User: The target is SKP1-like protein 7 from Arabidopsis thaliana: MSTKKIMLKSSDGKMFEIEEETARQCQTIAHMIEAECTDNVIPVSNVTSEILEMVIEYCNKHHVDAANPCSDEDLKKWDKEFMEKDQYTIFHLMNAAYDLHIKSLLALAYQTVADMVNDNKWAFE

The starting binder is a nanobody, numbered sequentially along its chain: QLQLVESGGGLVQAGGSMRLSCAASRNIDEDLMGWHRQAPGKQRELVAKILGQIRDYADSVKGRFTISRDNTKNTVYLQMNSLKVEDTAVYYCAAKDLKTNRSYWGQGTQVTVSS

This is the structural model for those sequences.
């Protein structure tokens, strides 16, 4: 049985329930919890619901308890498949990870954007 | 929908410097921006591109050219240092709208490097 749950509110007003433990992966959200900004609803004002849902999915996958460990290779494969999104979405995931201080997602998204920018397949037509 | 206007081209001596500007008619914070050039009788080639703060350059200009942006002015720059005669070309600003995947081009500005 997990601990307390919190609600995240996206920039377009949609509400998402997440385990507090999982949400604490976001340094910005952890600071809000400790600052008692707090009726258990935490606004994420620069992130749309579509992007926030993906952020939560990432955080849930990467918050693995000892009863269900994921191998490093399985997680790397999941991350690769998770990044199979269009360029607009990946760019906004990177910005959200930066704003929310999610270091692992930021590193993953930044590398994906950098690869896209450096790939000649992103040609101007 | 999106207009791009280049400026700052002209005549410069080899070894000199020049800065090109590209003014956009709307916010470009979410666009992939780039500079291309076309020398006489050659194909247009990518020189530099920028998305957010991520930059990439053609090998022929690395270490000499710097792409940058000022989003408060909706403007992209190309700082060209240590210019060579082979840098002589018409330079074009381009934008790619990541949401629609459409590309937009400026009219070009001539850069001529004299020996």
């Amino acid at each position: 049985m997990s601990t307390k749950k919190i609600m995240l509110k996206s920039s377009d007003g949609k509400m998402f329930e997440i385990e507090e433990e999982t949400a604490r992966q976001c340094q910005t959200i952890a600071h809000m919890i400790e600052a008692e900004c707090t009726d258990n609803v935490i606004p994420v004002s620069n992130v749309t619901s579509e992007i926030l849902e993906m952020v939560i999915e990432y955080c849930n996958k990467h918050h693995v308890d000892a009863a269900n460990p994921c191998s490093d290779e399985d997680l790397k494969k999941w991350d690769k498949e998770f990044m199979e999104k269009d360029q607009y979405t990946i760019f906004h995931l990177m910005n959200a990870a930066y704003d929310l201080h999610i270091k692992s997602l930021l590193a993953l998204a930044y590398q994906t954007v950098a690869d896209m920018v450096n790939d000649n397949k992103w040609a101007f037509e | 929908q999106l207009q791009l206007v280049e400026s700052g081209g002209g005549l410069v001596q080899a070894g000199g410097s020049m800065r090109l500007s590209c003014a956009a008619s709307r916010n470009i914070d979410e666009d992939l921006m780039g500079w291309h050039r076309q020398a006489p009788g050659k194909q247009r080639e990518l020189v530099a591109k920028i998305l957010g703060q991520i930059r990439d350059y053609a090998d022929s200009v690395k270490g000499r050219f710097t792409i940058s942006r000022d989003n408060t002015k909706n403007t992209v720059y190309l700082q060209m240092n240590s210019l060579k005669v082979e840098d002589t070309a018409v330079y074009y600003c381009a934008a790619k709208d990541l949401k629609t995947n459409r590309s937009y081009w400026g009219q070009g500005t001539q850069v001529t490097v004299s020996s």

Reply: Every structure here, and every rise, fall or lack of change in binding, is a computational estimate rather than a measurement.

User: What do Asp97→Thr and Ser103→Ala do in the binder's CDR3?

Reply: Computed binding stays about level, so the starting design remains the template. Thr97 grazes target Gln87, whereas Asp97 has no steady partner. Ala103 gives up serine's packing against target Phe124 and Glu125 and its hydrogen bond to the latter's backbone, at no evident net cost.

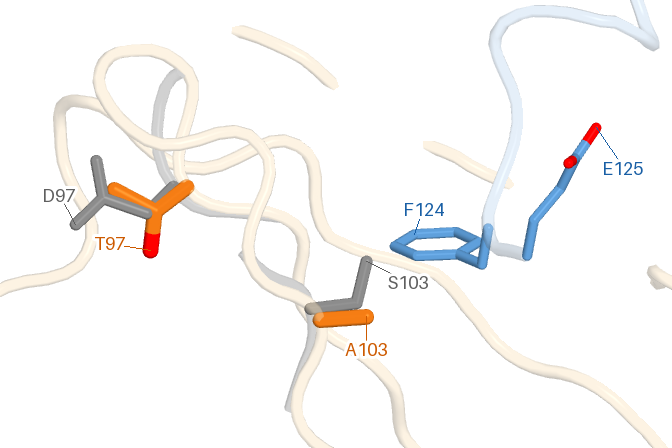
Ser103→Ala and Asp97→Thr with target Phe124 and Glu125; old side chains are gray, new ones orange and target residues blue. Throughout, dashed lines are the polar contacts of just the one model drawn; only those that persist from model to model count as bonds in the text.

User: What about Glu30→Val in CDR1, with Ala94→Ser and Lys99→Tyr in CDR3?

Reply: Computed binding goes down sharply. In the template, Glu30 meets target Phe91 and His92, Ala94 meets target Phe124, and Lys99 lies against target Tyr88. The mutant cannot be placed reliably on the target, and no single change can be blamed.

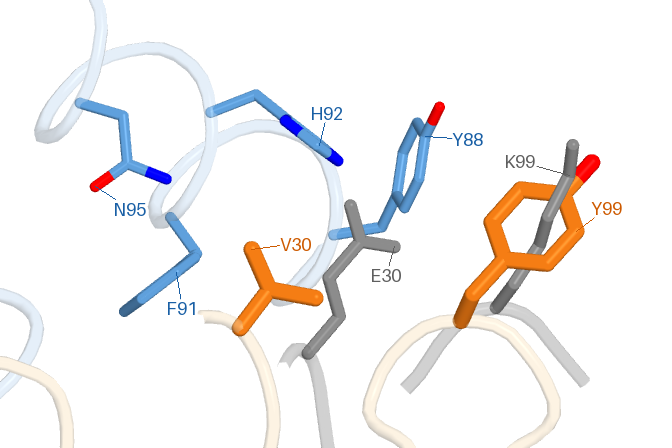
Glu30→Val and Lys99→Tyr with target Tyr88, Phe91, His92 and Asn95.

User: And Gly34→Ile in CDR1?

Reply: This mutant probably underperforms in silico. Glycine only brushes target Phe124, while isoleucine rests against target Trp122. The binder shifts, and its Leu32 and His36 lose target Phe124, suggesting there is little room for a branched side chain.

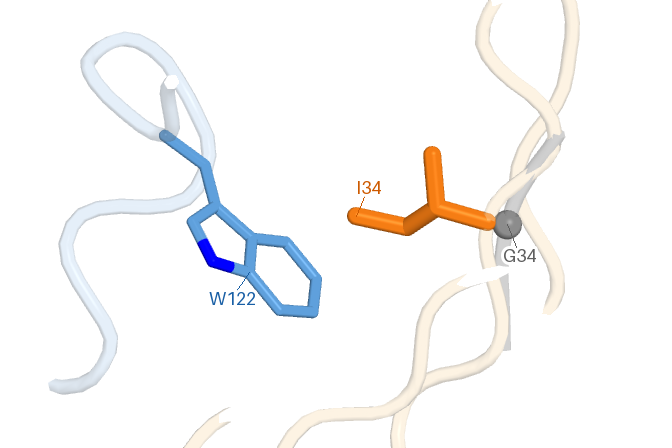
Gly34→Ile with target Trp122, the old binder overlaid on the new pose.

User: How do Glu30→Ser and, in CDR3, Leu98→Ile fare?

Reply: Computed binding goes up, and this mutant becomes the template. Ser30 keeps the hydrogen bond to target His92 but sheds glutamate's packing. Ile98, like leucine, nestles among target Gln87, Tyr88, Phe91 and Trp122, and its backbone now bonds to that glutamine. This mutant alone cannot separate the two effects.

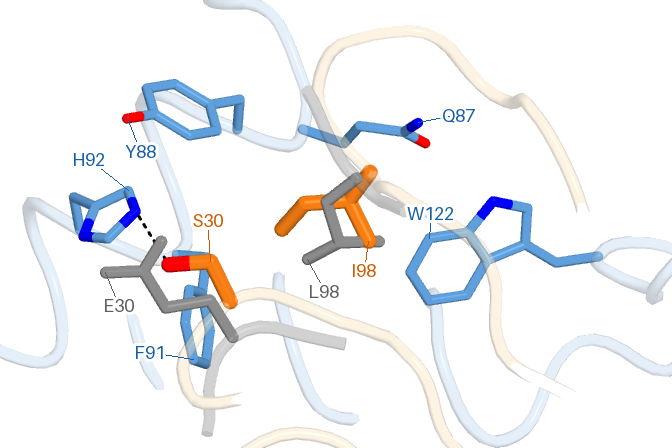
Leu98→Ile and Glu30→Ser with target Gln87, Tyr88, Phe91, His92 and Trp122.

User: What happens with Gly52→Ala in CDR2 and Asn101→Gln in CDR3?

Reply: The pair underperforms in silico. Alanine's methyl group firms up a faint contact with target Phe91, and Gln101 preserves the amide's hydrogen bond to target Gln87. Losses elsewhere may matter more: binder Ser30 and Lys49 lose bonds to target His92 and the target Asp119 backbone, respectively.

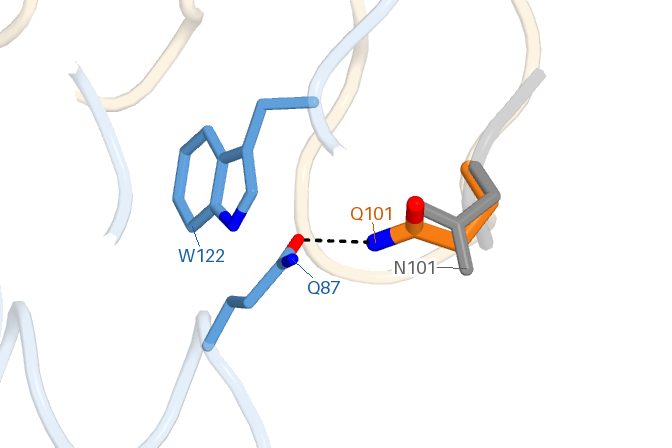
Asn101→Gln with target Gln87 and Trp122.

User: And Gly52→Ala with Asp56→Tyr, also in CDR2?

Reply: Computed binding is essentially unchanged, and the template stays. Ala52 skims target Phe91 and Met94, while Tyr56 trades aspartate's packing against target Asn118 for a hydrogen bond to target Asn120. Target Phe124 gains binder Lys49 but loses binder Leu46, so the exchanges may cancel.

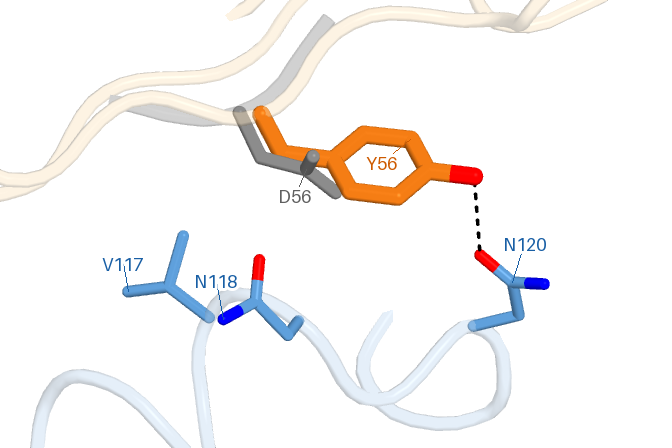
Asp56→Tyr with target Val117, Asn118 and Asn120.

User: What does the reversal Ile98→Leu do?

Reply: It outperforms in silico and becomes the template. Both isomers contact target Gln87, Tyr88, Phe91 and Trp122 and make the same backbone bond, so the contacts do not explain the difference. Only Glu30→Ser now separates the template from the start, which credits serine with the earlier gain.

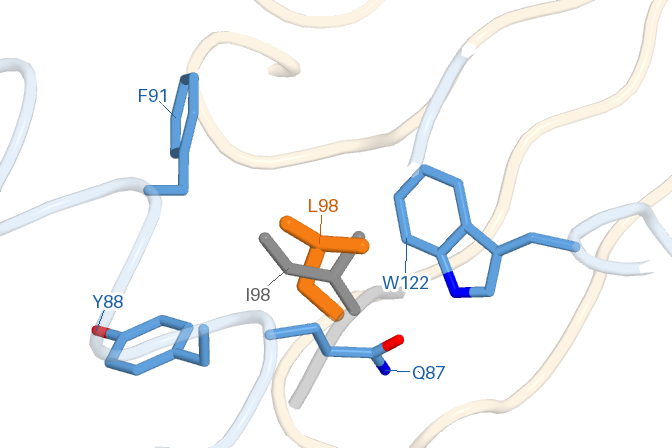
Ile98→Leu with target Gln87, Tyr88, Phe91 and Trp122.

User: How about Asp29→Glu in CDR1, with Asp56→Tyr and Asn101→Gln?

Reply: Computed binding goes down. Position 29 still grazes target Phe91, and position 101 still bonds to target Gln87. Tyr56 keeps target Asn118 but loses target Val117, which aspartate reaches in this template. Binder Leu32 and Leu46 also part from target Trp122 and Phe124, respectively, perhaps leaving those rings less covered.

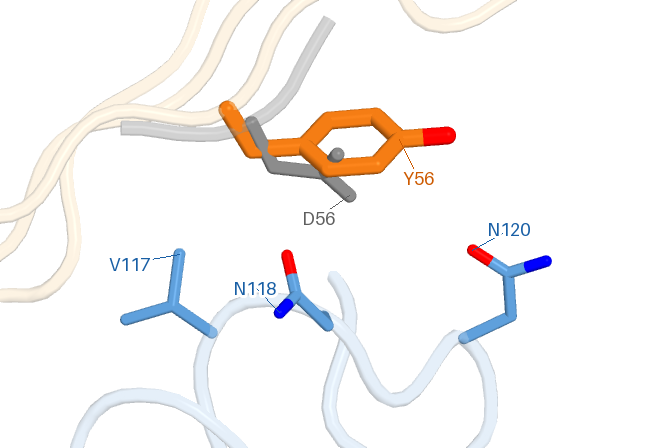
Asp56→Tyr with target Val117, Asn118 and Asn120.

User: And Asp29→Glu with Ser30→Glu?

Reply: This mutant underperforms by a wide margin in silico. Glu29 stays at the fringe of target Phe91. Glu30 presses against target Phe91 and His92 without serine's hydrogen bond, and binder Leu98 loses its backbone bond to target Gln87. Adjacent long, acidic side chains may suit this aromatic patch poorly.

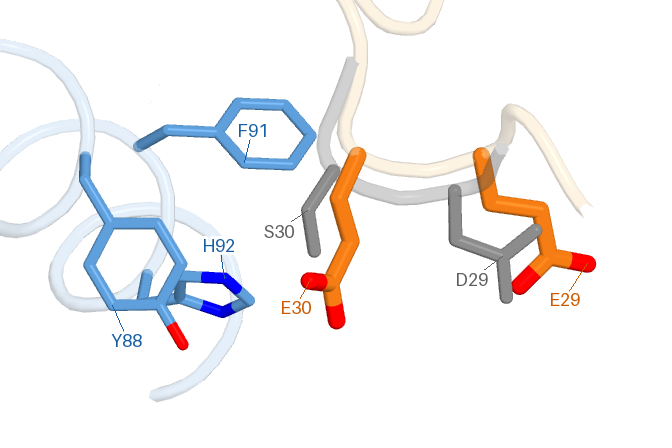
Ser30→Glu and Asp29→Glu with target Tyr88, Phe91 and His92.

User: What if Ser30→Glu comes with Asp56→Tyr?

Reply: Computed binding falls. Glu30 keeps the bond to target His92 and adds packing, while Tyr56 lies along target Asn118, Asp119 and Asn120, bonding to the last one's backbone. However, the binder shifts and its His36 and Leu46 leave target Phe124, which may outweigh the new contacts.

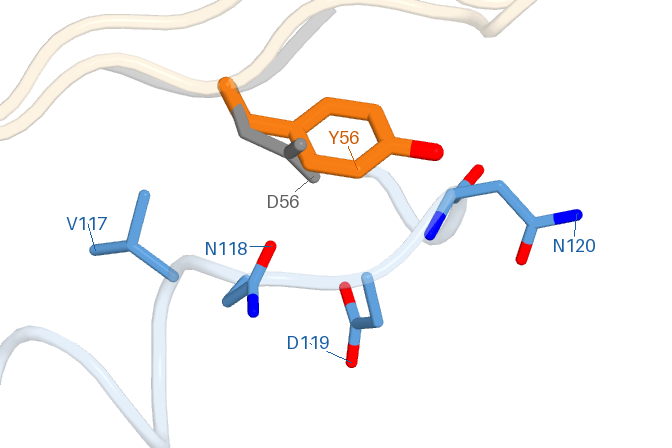
Asp56→Tyr with target Val117, Asn118, Asp119 and Asn120.

User: And Ser30→Glu, Asp56→Tyr and Asn101→Glu together?

Reply: They underperform in silico. Glu30 touches target His92 without bonding, and Tyr56 loses target Val117. Glu101 replaces an amide with a charged group that cannot donate a hydrogen bond, and it scarcely reaches target Gln87. Binder Leu98 loses its hold on that glutamine too.

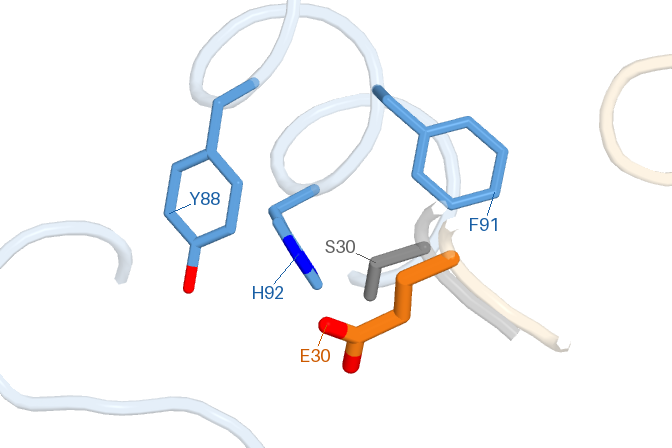
Ser30→Glu with target Tyr88, Phe91 and His92.

User: What does Ser103→Arg do?

Reply: Computed binding holds about steady, so the template keeps serine. Arginine retains the bond to the target Glu125 backbone, adds one to that of target Phe124, and moves its packing to that residue. Binder Lys49 meanwhile loses bonds to the backbone of target Asp119 and Trp122, possibly offsetting this.

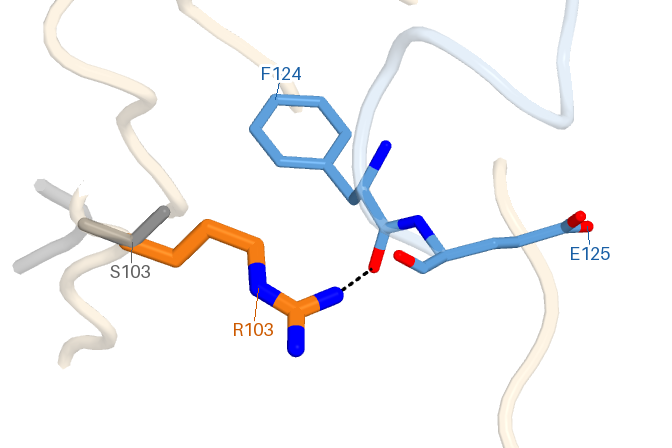
Ser103→Arg with target Phe124 and Glu125.

User: And Asp56→Tyr alone?

Reply: On its own, it sends computed binding down. Tyrosine contacts target Asn118 but not Val117. Binder Leu46 loses target Phe124, and binder Lys49 and Leu98 lose hydrogen bonds. The bulky ring may unsettle the wider interface, though context seems to matter, given its neutral pairing with Ala52 on an earlier template.

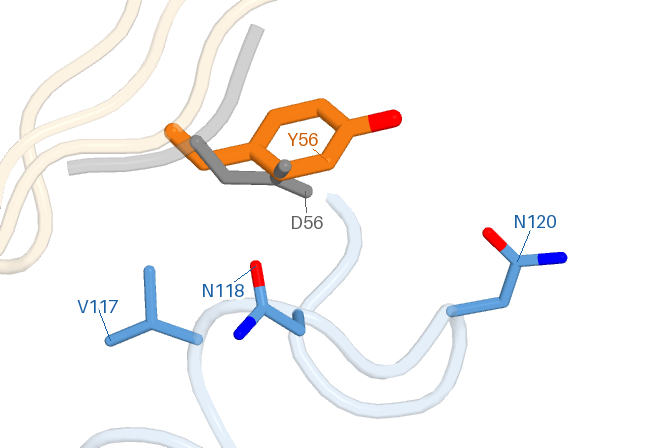
Asp56→Tyr with target Val117, Asn118 and Asn120.

User: What about Asp29→Glu with Gly52→Ala and its CDR2 neighbor Gln53→Asp?

Reply: Computed binding goes up slightly, making this the template. Gln53 has no steady partner, but Asp53 packs against target Tyr110 and hydrogen-bonds to it, plausibly because a carboxylate suits the tyrosine hydroxyl. Glu29 and Ala52 make only glancing contacts, while binder Ser30 loses its bond to target His92. Asp53 may be responsible, but no mutant isolates it.

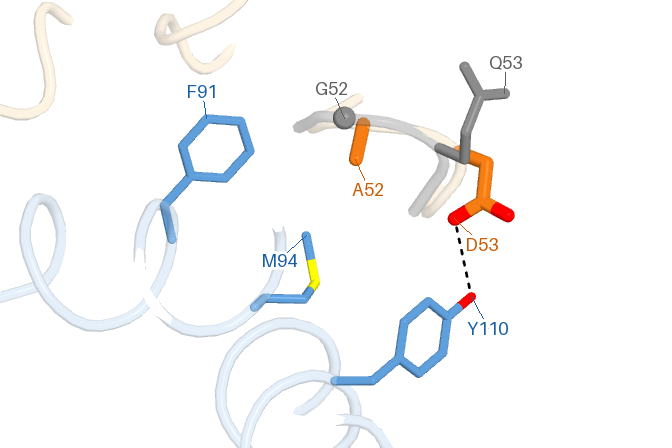
Gly52→Ala and Gln53→Asp with target Phe91, Met94 and Tyr110.

User: How do Ser30→Glu, Asp56→Tyr and Asn101→Gln fare here?

Reply: The mutant slightly underperforms in silico. Glu30 adds contact with target His92, Tyr56 bonds to target Asn120, and Gln101 still bonds to target Gln87. Lost hydrophobic packing may tip the balance, as binder Leu46 leaves target Phe124 and binder Leu51 leaves target Trp122.

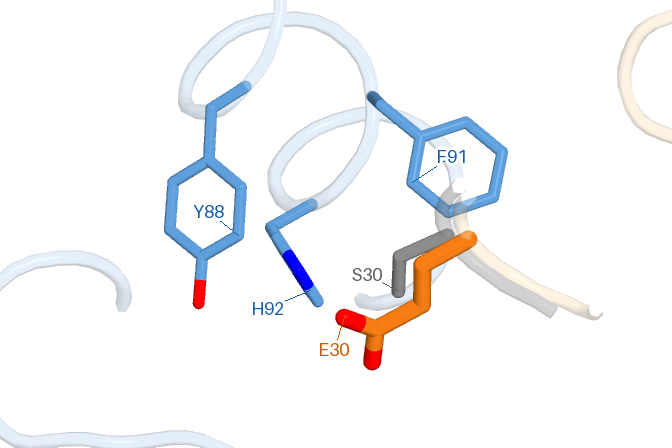
Ser30→Glu with target Tyr88, Phe91 and His92.

User: Which design is best overall?

Reply: The template carrying Asp29→Glu, Glu30→Ser, Gly52→Ala and Gln53→Asp: QLQLVESGGGLVQAGGSMRLSCAASRNIESDLMGWHRQAPGKQRELVAKILADIRDYADSVKGRFTISRDNTKNTVYLQMNSLKVEDTAVYYCAAKDLKTNRSYWGQGTQVTVSS

It far outperforms the start in silico, and its interface is predicted with moderate confidence.

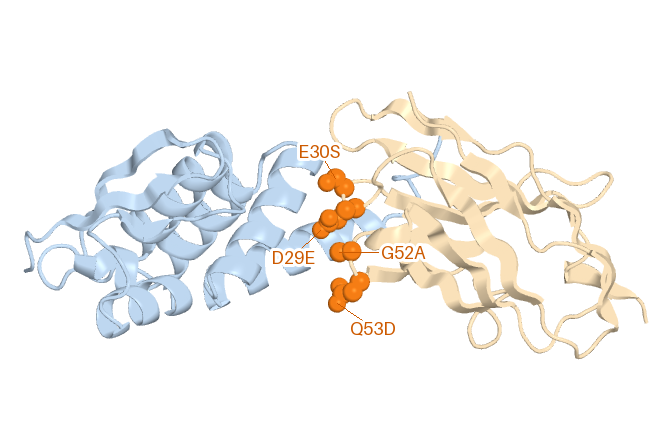
The whole final complex, with the target pale blue, the binder pale orange and side chains that differ from the start as orange spheres.

User: What does this target want from a binder?

Reply: The predictions favor hydrophobic cover for its aromatic and aliphatic surface. Binder Leu98, preferred over isoleucine, fits against target Tyr88, Phe91 and Trp122. Binder Leu51 and Ile54 cover the helical target residues Val113 and Val117, while binder Leu32, His36, Leu46, Ala94 and Trp105 surround Phe124 in the target's terminal loop.

Polar contacts complete the modelled interface: binder Lys49 bonds to the target backbone, Asn101 to target Gln87, and Asp53 to target Tyr110. The best-supported change is a small serine in place of glutamate at binder position 30, whereas position 103 appears tolerant.

The predictions favor avoiding Glu30 in the binder, generally Tyr56, and probably Ile34. They also argue for caution with changes that add local contacts while pulling the binder's framework away from target Phe124.